The most distinctive residue at this site was an arginine on a strand of the target, archaeal large ribosomal subunit protein uL18, where side chains from two helices of a 93-residue minibinder converged.

Target sequence: MNSRERIPPKRRREGKTDYSQRLDLLKSGKPRLVVRKTNKHFRAQLVIPSEEGDNVITQAHTKNLEEYGWKASTSNTPAAYLVGYLAGKKIKSRDITEVIPDIGLDPITKGSSLFAVIEGVRDAGISAPVSEKIIPSKDRIRGEHIASYAESKEKEFNSYEIDPSKLPDHFEEIKNNINQDFGE

Starting binder: GELEELEEMEEEVMEKVFELEPFFSDGESTAAEQKIYQAQNKMQDEIQKYKLALKEKDPEKRAKGAEEAYKKAIEYYKEALKYMEEYKEKLAQ

This is the structural model for those sequences.
């Protein structure tokens, strides 16, 4: 898949962007960004409503981060952000610039990793309204809190294939790999 | 317990859907693919309702709400598995 689907002077991109599908998305109003988590993973989905439920247009899953070389937990805040960043790049490649976040029925909790997913989508260039007060700090998103803890409690990081104290560097590496996949 | 079972089912479905996604249509999705996503999403919504029901302070309402959400979550789990199996059969053709 091309990284951007291209928004070029050419009116059509060899049929890669289905004009009918893009038009349907615009007619349905603003798509929803459905953010969900399990004990091991985060998932972000771009959906539009239909009579029989939501139609999923594209998505990203923290397991996708393995394709970019992610070697840390798939359930931590850095992973949440990165899956959002990847989802945002995919959404942008479909020429969609604005979404409505949907975390379902979970209570709104300040600093929740669910909002790290949304911040990742926003950093990829997508408008997704959310209060800045509930977004985790940049240091938590980069994994600085995890790296600091690792210097005193290494045995608790069995799921990490990297030195956890280097997590912020690893985070930036994977973010850059995502950028490269999308031609940035 | 029930919550742990639901969480394991949620994990299982999410991983299985991920394994199928490379075979999904690029661009326009098919009805078969959308049925899978819809069943998965409905199952997750019922699991969220189950978790919220556990916070109900009235023991009778808590038990009733949790039971209703649990049953629906299991139904959607079975639907998700069924639709994924049907999709695999179509791929084999």
């Amino acid at each position: 898949m091309n990284s951007r689907e291209r928004i070029p002077p050419k009116r059509r991109r060899e049929g890669k962007t289905d004009y009918s599908q893009r038009l349907d998305l615009l007619k349905s109003g603003k798509p929803r960004l459905v953010v969900r988590k399990t004990n091991k993973h985060f998932r972000a989905q771009l959906v539009i409503p239909s009579e029989e439920g939501d139609n999923v247009i594209t998505q990203a899953h923290t397991k996708n981060l393995e394709e970019y070389g992610w070697k840390a937990s798939t359930s931590n805040t850095p992973a949440a952000y990165l899956v959002g960043y990847l989802a945002g790049k995919k959404i942008k490649s479909r020429d969609i610039t604005e979404v409505i976040p949907d975390i379902g029925l979970d209570p709104i909790t300040k600093g929740s990793s669910l909002f790290a997913v949304i911040e990742g989508v926003r950093d990829a260039g997508i408008s997704a309204p959310v209060s800045e007060k509930i977004i985790p700090s940049k240091d938590r998103i980069r994994g600085e809190h995890i790296a600091s803890y690792a210097e005193s409690k290494e045995k608790e990081f069995n799921s990490y294939e990297i030195d956890p104290s280097k997590l912020p560097d690893h985070f930036e590496e994977i973010k850059n790999n995502i950028n490269q996949d999308f031609g940035e | 317990g029930e919550l742990e079972e639901l969480e394991e089912m949620e994990e299982e479905v999410m991983e299985k859907v991920f394994e199928l996604e490379p075979f999904f249509s690029d661009g326009e999705s098919t009805a078969a693919e959308q049925k899978i996503y819809q069943a998965q999403n409905k199952m997750q919504d019922e699991i969220q309702k189950y978790k919220l029901a556990l916070k109900e302070k009235d023991p009778e309402k808590r038990a009733k709400g949790a039971e209703e959400a649990y049953k629906k979550a299991i139904e959607y789990y079975k639907e998700a598995l069924k639709y994924m199996e049907e999709y695999k059969e179509k791929l084999a053709q």

That arginine, Arg43, met binder Met14 from helix 1 and Gln40, Asn41 and Gln44 from helix 2. All structures and binding effects here were computational predictions, not measurements. Each variant was compared with the parent sequence, meaning the best design up to that point.

## Variant 1: E11K

Checked in silico, E11K looked like a major downgrade. Binder Glu11, on helix 1, had hydrogen-bonded to target Thr38 and the backbone of Asn39 and Lys40. With lysine, the binder could not be placed reliably. An amine cannot accept hydrogen bonds as a carboxylate does, and target Lys40 may also have repelled it.

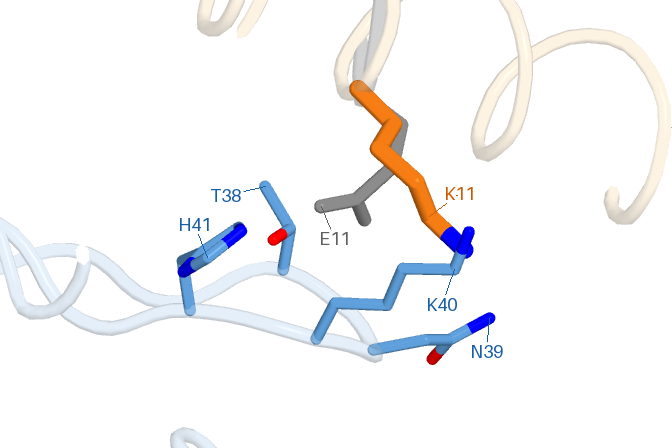
E11K laid onto the parent's pose beside target Thr38, Asn39, Lys40 and His41, with the old side chain gray, the new one orange and target residues blue. Only one of the repeated predictions is pictured each time, with dashes for its possible hydrogen bonds; the description keeps to bonds found in a majority of the models.

## Variant 2: M14F

The M14F variant was predicted to bind about as well as the parent sequence. Phenylalanine lay against target Thr38, Arg43 and His61 just as methionine had, so the ring found no new partner.

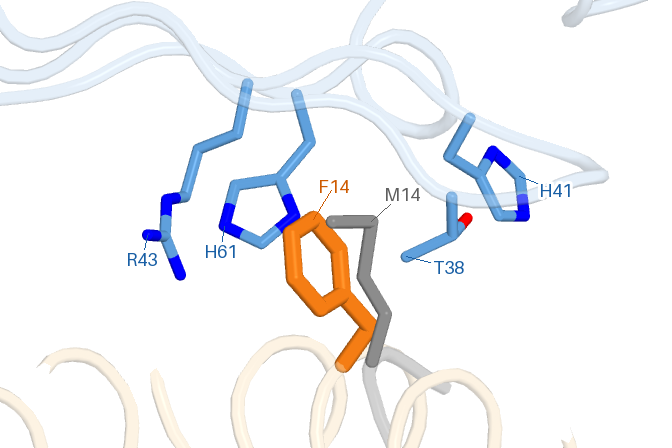
M14F with target Thr38, His41, Arg43 and His61.

## Variant 3: M14Y

With M14Y, the modelled association seemed to hold. Tyrosine kept the same three neighbors. Binder Glu15 picked up target His41 and Lys63, while binder Gln44 traded its hydrogen bond to target Arg43 for one to the Lys37 backbone, with no net benefit.

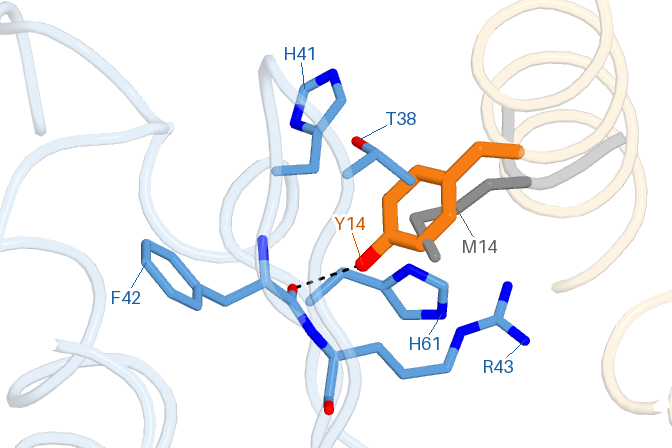
M14Y with target Thr38, His41, Phe42, Arg43 and His61.

## Variant 4: M14E/N41E/Q44Y

M14E/N41E/Q44Y left predicted affinity about unchanged. Binder Glu14 and Glu41 both formed salt bridges with target Arg43, Glu41 also paired with Arg36, and binder Tyr44 hydrogen-bonded to target Asp106. However, the pose shifted, and binder Glu11 lost target Thr38 and the Asn39 backbone while gaining a salt bridge to Lys40. Gains and losses may have cancelled, and the starting design remained the parent.

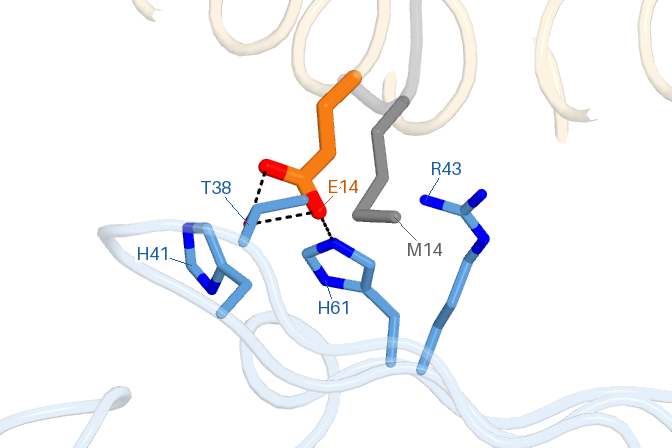
M14E with target Thr38, His41, Arg43 and His61.

## Variant 5: E10H

After E10H, computed affinity was lower. Histidine rested on target Thr38 as glutamate had, though binder Lys49 lost touch with target Leu105. The contacts did not clearly explain the drop, but removing an acid near a basic patch could have contributed.

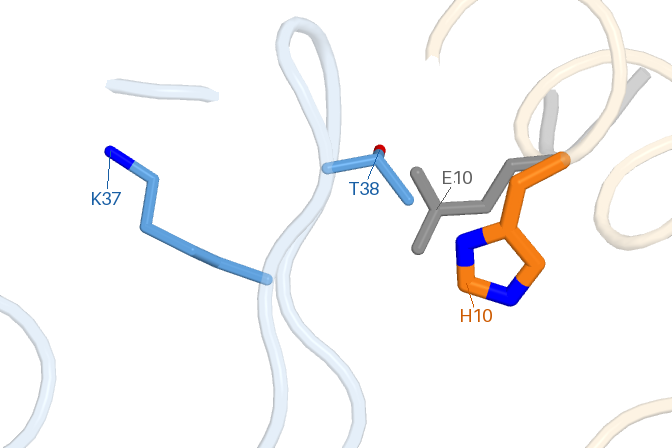
E10H with target Lys37 and Thr38.

## Variant 6: E11R

In silico, E11R looked like a downgrade, and no dependable pose emerged. Like lysine, arginine offered hydrogen-bond donors and positive charge where the target's Thr38–Lys40 loop had apparently been using an acceptor.

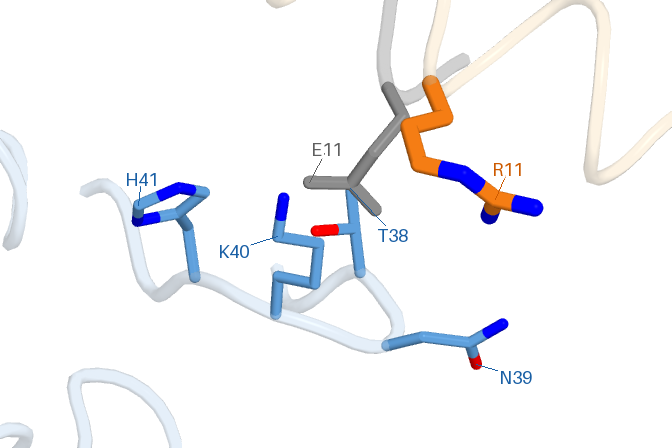
E11R with target Thr38, Asn39, Lys40 and His41.

## Variant 7: Q38R

The Q38R variant was predicted to bind far more tightly than the parent sequence. Binder Gln38, on helix 2, had touched target Gly53 and hydrogen-bonded to the Asp54 backbone. Arginine kept both and added a salt bridge to target Glu52, plus hydrogen bonds to Ser50, Asn55 and the Glu52 backbone. Its reach, charge and multiple donors probably suited this acidic turn. Binder Gln48 also gained a hydrogen bond to target Asp106, and this variant became the parent.

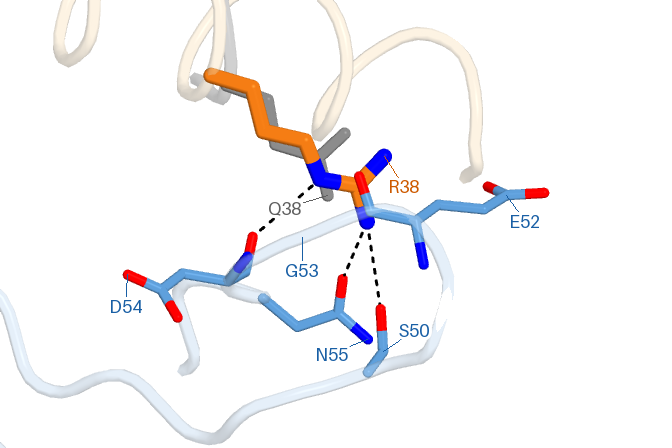
Q38R with target Ser50, Glu52, Gly53, Asp54 and Asn55.

## Variant 8: M14F

With M14F, now on the Arg38 parent, the predicted association seemed to deteriorate. The ring added target His41 to methionine's contacts. Elsewhere, binder Phe18 lost target Asn64, binder Gln48 lost the target's Ile103 backbone, and binder Glu21 gained a hydrogen bond to target His61 but stopped packing against Gln59. Since the same change had been neutral earlier, its effect seemed to depend on context.

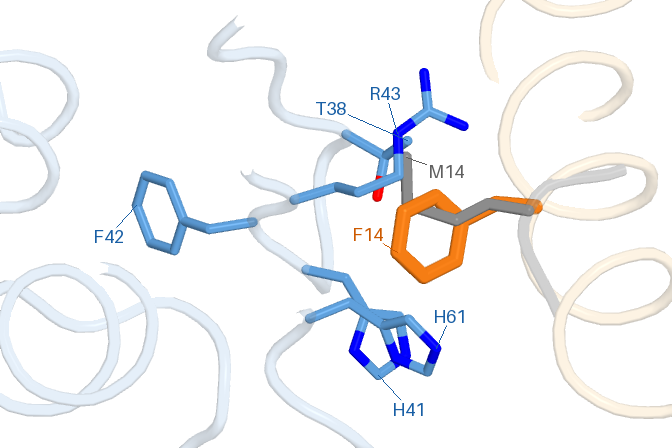
M14F with target Thr38, His41, Phe42, Arg43 and His61.

## Variant 9: E28K

E28K kept modelled affinity about where it was. Binder Glu28, in the loop between helices, had only grazed target Ser20 and Gln21, and lysine made no lasting contact. The position was probably too peripheral for its charge to matter.

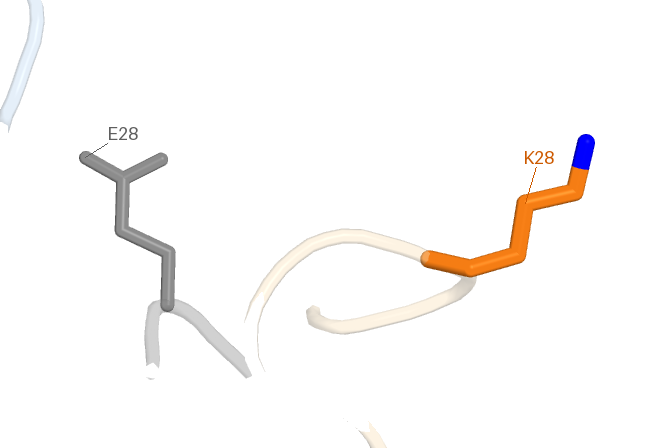
E28K, with the old binder laid onto the new pose and no target residue close enough to draw.

## Variant 10: E11S

After E11S, predicted affinity was much lower. Serine only brushed target Thr38 and Asn39, apparently too short to replace glutamate's hydrogen bonds, and binder Tyr37 lost its bond to target Gln59. Added positive charge therefore could not be the whole explanation at position 11.

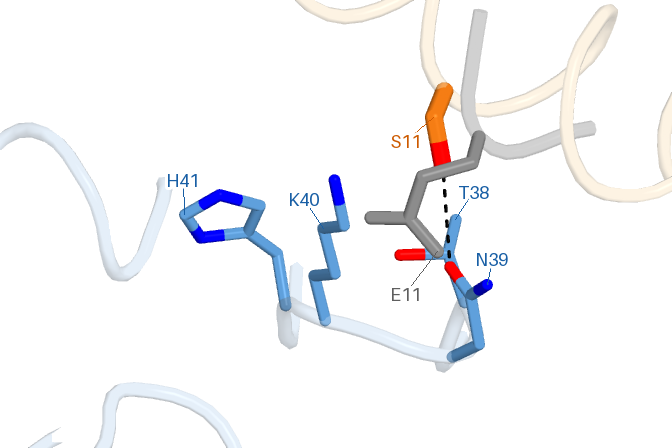
E11S with target Thr38, Asn39, Lys40 and His41.

## Variant 11: E15Y/F18Q/R38D

Checked in silico, E15Y/F18Q/R38D looked like a severe downgrade, with no trustworthy pose. Binder Glu15 had been marginal, but Phe18 had covered target His61, Lys63 and Asn64, and Arg38 had engaged the acidic turn. Losing the ring and bringing aspartate near target Glu52 were both plausible causes, though neither was tested alone.

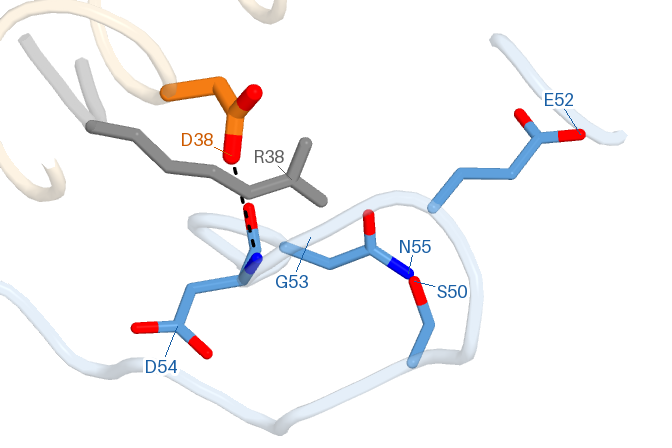
R38D with target Ser50, Glu52, Gly53, Asp54 and Asn55.

## Variant 12: E11L

The E11L variant was expected to bind far more weakly than the parent sequence. Leucine still leaned on target Lys40 but made none of glutamate's hydrogen bonds to that loop, suggesting that bulk could not stand in for the carboxylate.

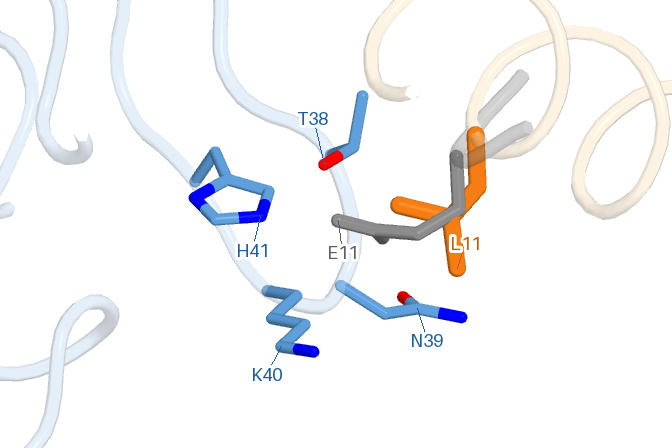
E11L with target Thr38, Asn39, Lys40 and His41.

## Variant 13: M14F/A32L/D45L

With M14F/A32L/D45L, the modelled association seemed to improve. On helix 2, binder Asp45 gave up its salt bridge to target Arg36, and the new leucine settled against target Leu105. Binder Phe14 again added target His41, while Leu32, like the alanine before it, had no stable target contact. M14F alone had hurt on this parent, so the other changes or their combination with it presumably mattered. The hydrophobic pairing with target Leu105 was a plausible contributor, but was never isolated. All three changes were carried forward.

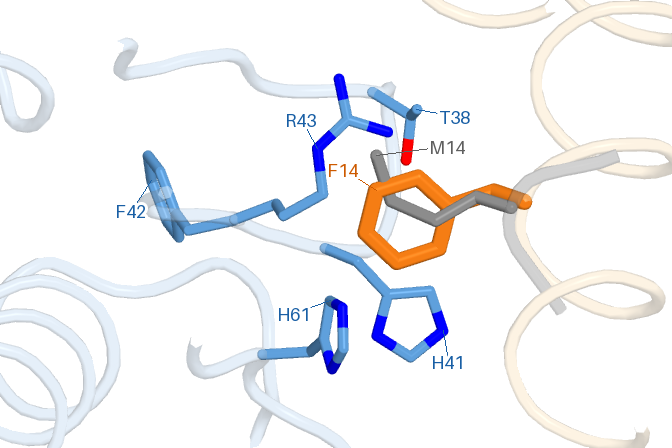
M14F with target Thr38, His41, Phe42, Arg43 and His61.

## Variant 14: E10I/E11P/Y37N

E10I/E11P/Y37N sharply lowered predicted affinity and left the pose uncertain. It removed binder Glu10 from target Thr38, Glu11 from its hydrogen-bonding loop, and the Tyr37 ring from target Val56 and Gln59. Proline may also have distorted helix 1. Losing Glu11 could have been enough, so the other two changes could not be judged.

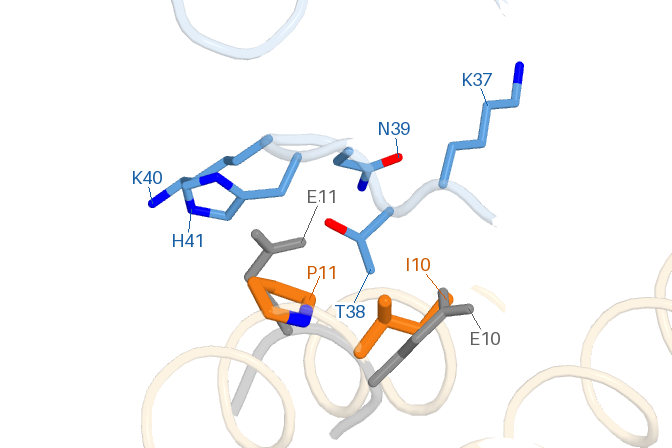
E11P and E10I laid onto the parent's pose, with target Lys37, Thr38, Asn39, Lys40 and His41.

## Variant 15: S29Y

After S29Y, computed affinity was higher. Ser29, in the binder's loop, had hardly reached target Val56, whereas tyrosine packed against it. The ring probably covered more of this nonpolar side chain, which binder Tyr37 also touched. The change joined the parent sequence.

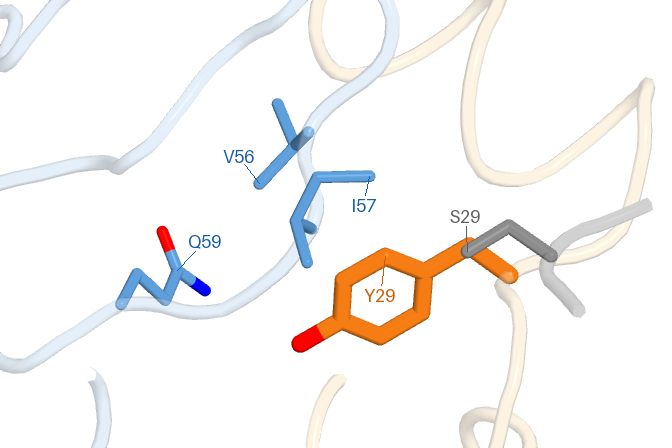
S29Y with target Val56, Ile57 and Gln59.

## Variant 16: D26E

In silico, D26E looked like a wash. Asp26, in the binder's loop, had skimmed target Arg94, and the longer glutamate formed a salt bridge with target Lys90. An ion pair at the rim may have gained little over contact with water, and the change was not kept.

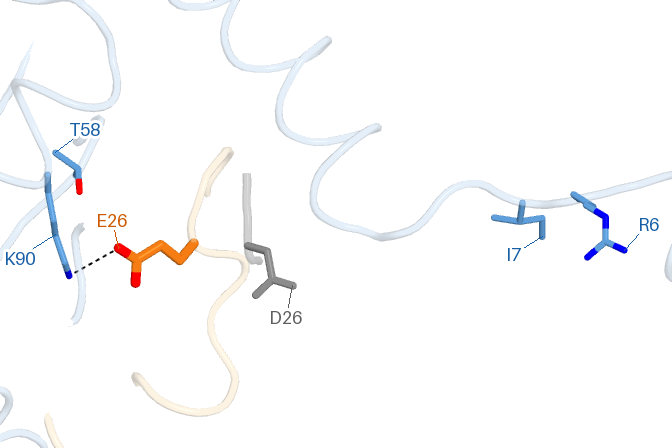
D26E with target Arg6, Ile7, Thr58 and Lys90.

## Variant 17: E10N/F14I/Y37R

The E10N/F14I/Y37R variant was predicted to bind much more weakly than the parent sequence, and could not be placed with confidence. Binder Glu10 had rested on target Thr38, Phe14 on His41 and Arg43, and Tyr37 on Val56 and Gln59. Removing two interface rings may have cost too much packing, but the changes could not be separated.

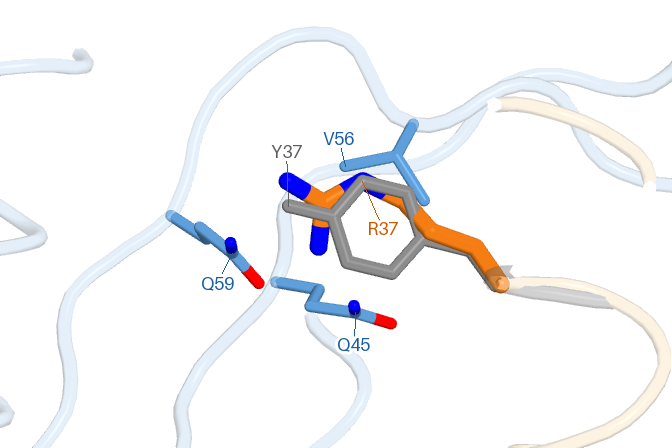
Y37R laid onto the parent's pose, with target Gln45, Val56 and Gln59.

## What the target wants

The best design was variant 15, carrying M14F/S29Y/A32L/Q38R/D45L. It had a confidently modelled interface and was predicted to bind far better than the start.

Final binder: GELEELEEMEEEVFEKVFELEPFFSDGEYTALEQKIYRAQNKMQLEIQKYKLALKEKDPEKRAKGAEEAYKKAIEYYKEALKYMEEYKEKLAQ

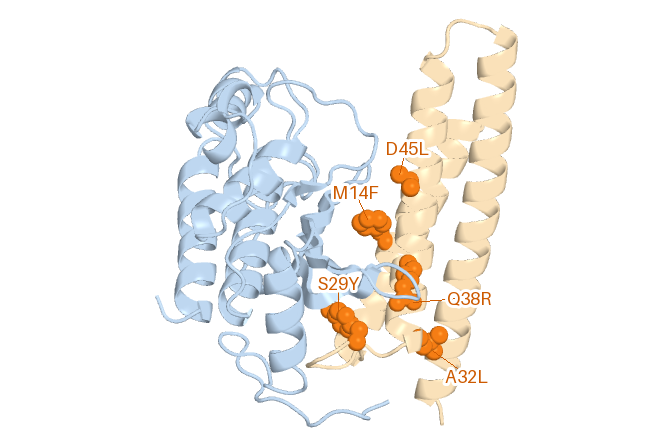
The final complex, with the target pale blue, the binder pale orange and side chains that differ from the start as orange spheres.

The predictions most clearly favored glutamate at binder position 11, hydrogen-bonding to the target's Thr38–Lys40 loop, and arginine at 38, facing the acidic turn around target Glu52. They also favored tyrosine at 29 against target Val56. Leucine at 45, against target Leu105, helped only as far as could be judged from a triple change. Position 14 accepted methionine or an aromatic ring, depending on context.

The final model also relied on binder Phe18 against target His61 and Lys63, Tyr37 against Val56 and Gln59, polar Gln40, Asn41 and Gln44 around Arg43, and Gln48 along the Ile103–Asp106 loop, though none was changed alone.

The predictions argued against basic, short or hydrophobic replacements for binder Glu11, against histidine at 10, and more tentatively against an acid at 38 or losing the rings at 18 and 37. Extra salt bridges were no guarantee of a predicted gain, and the changes at loop positions 26 and 28 made little difference.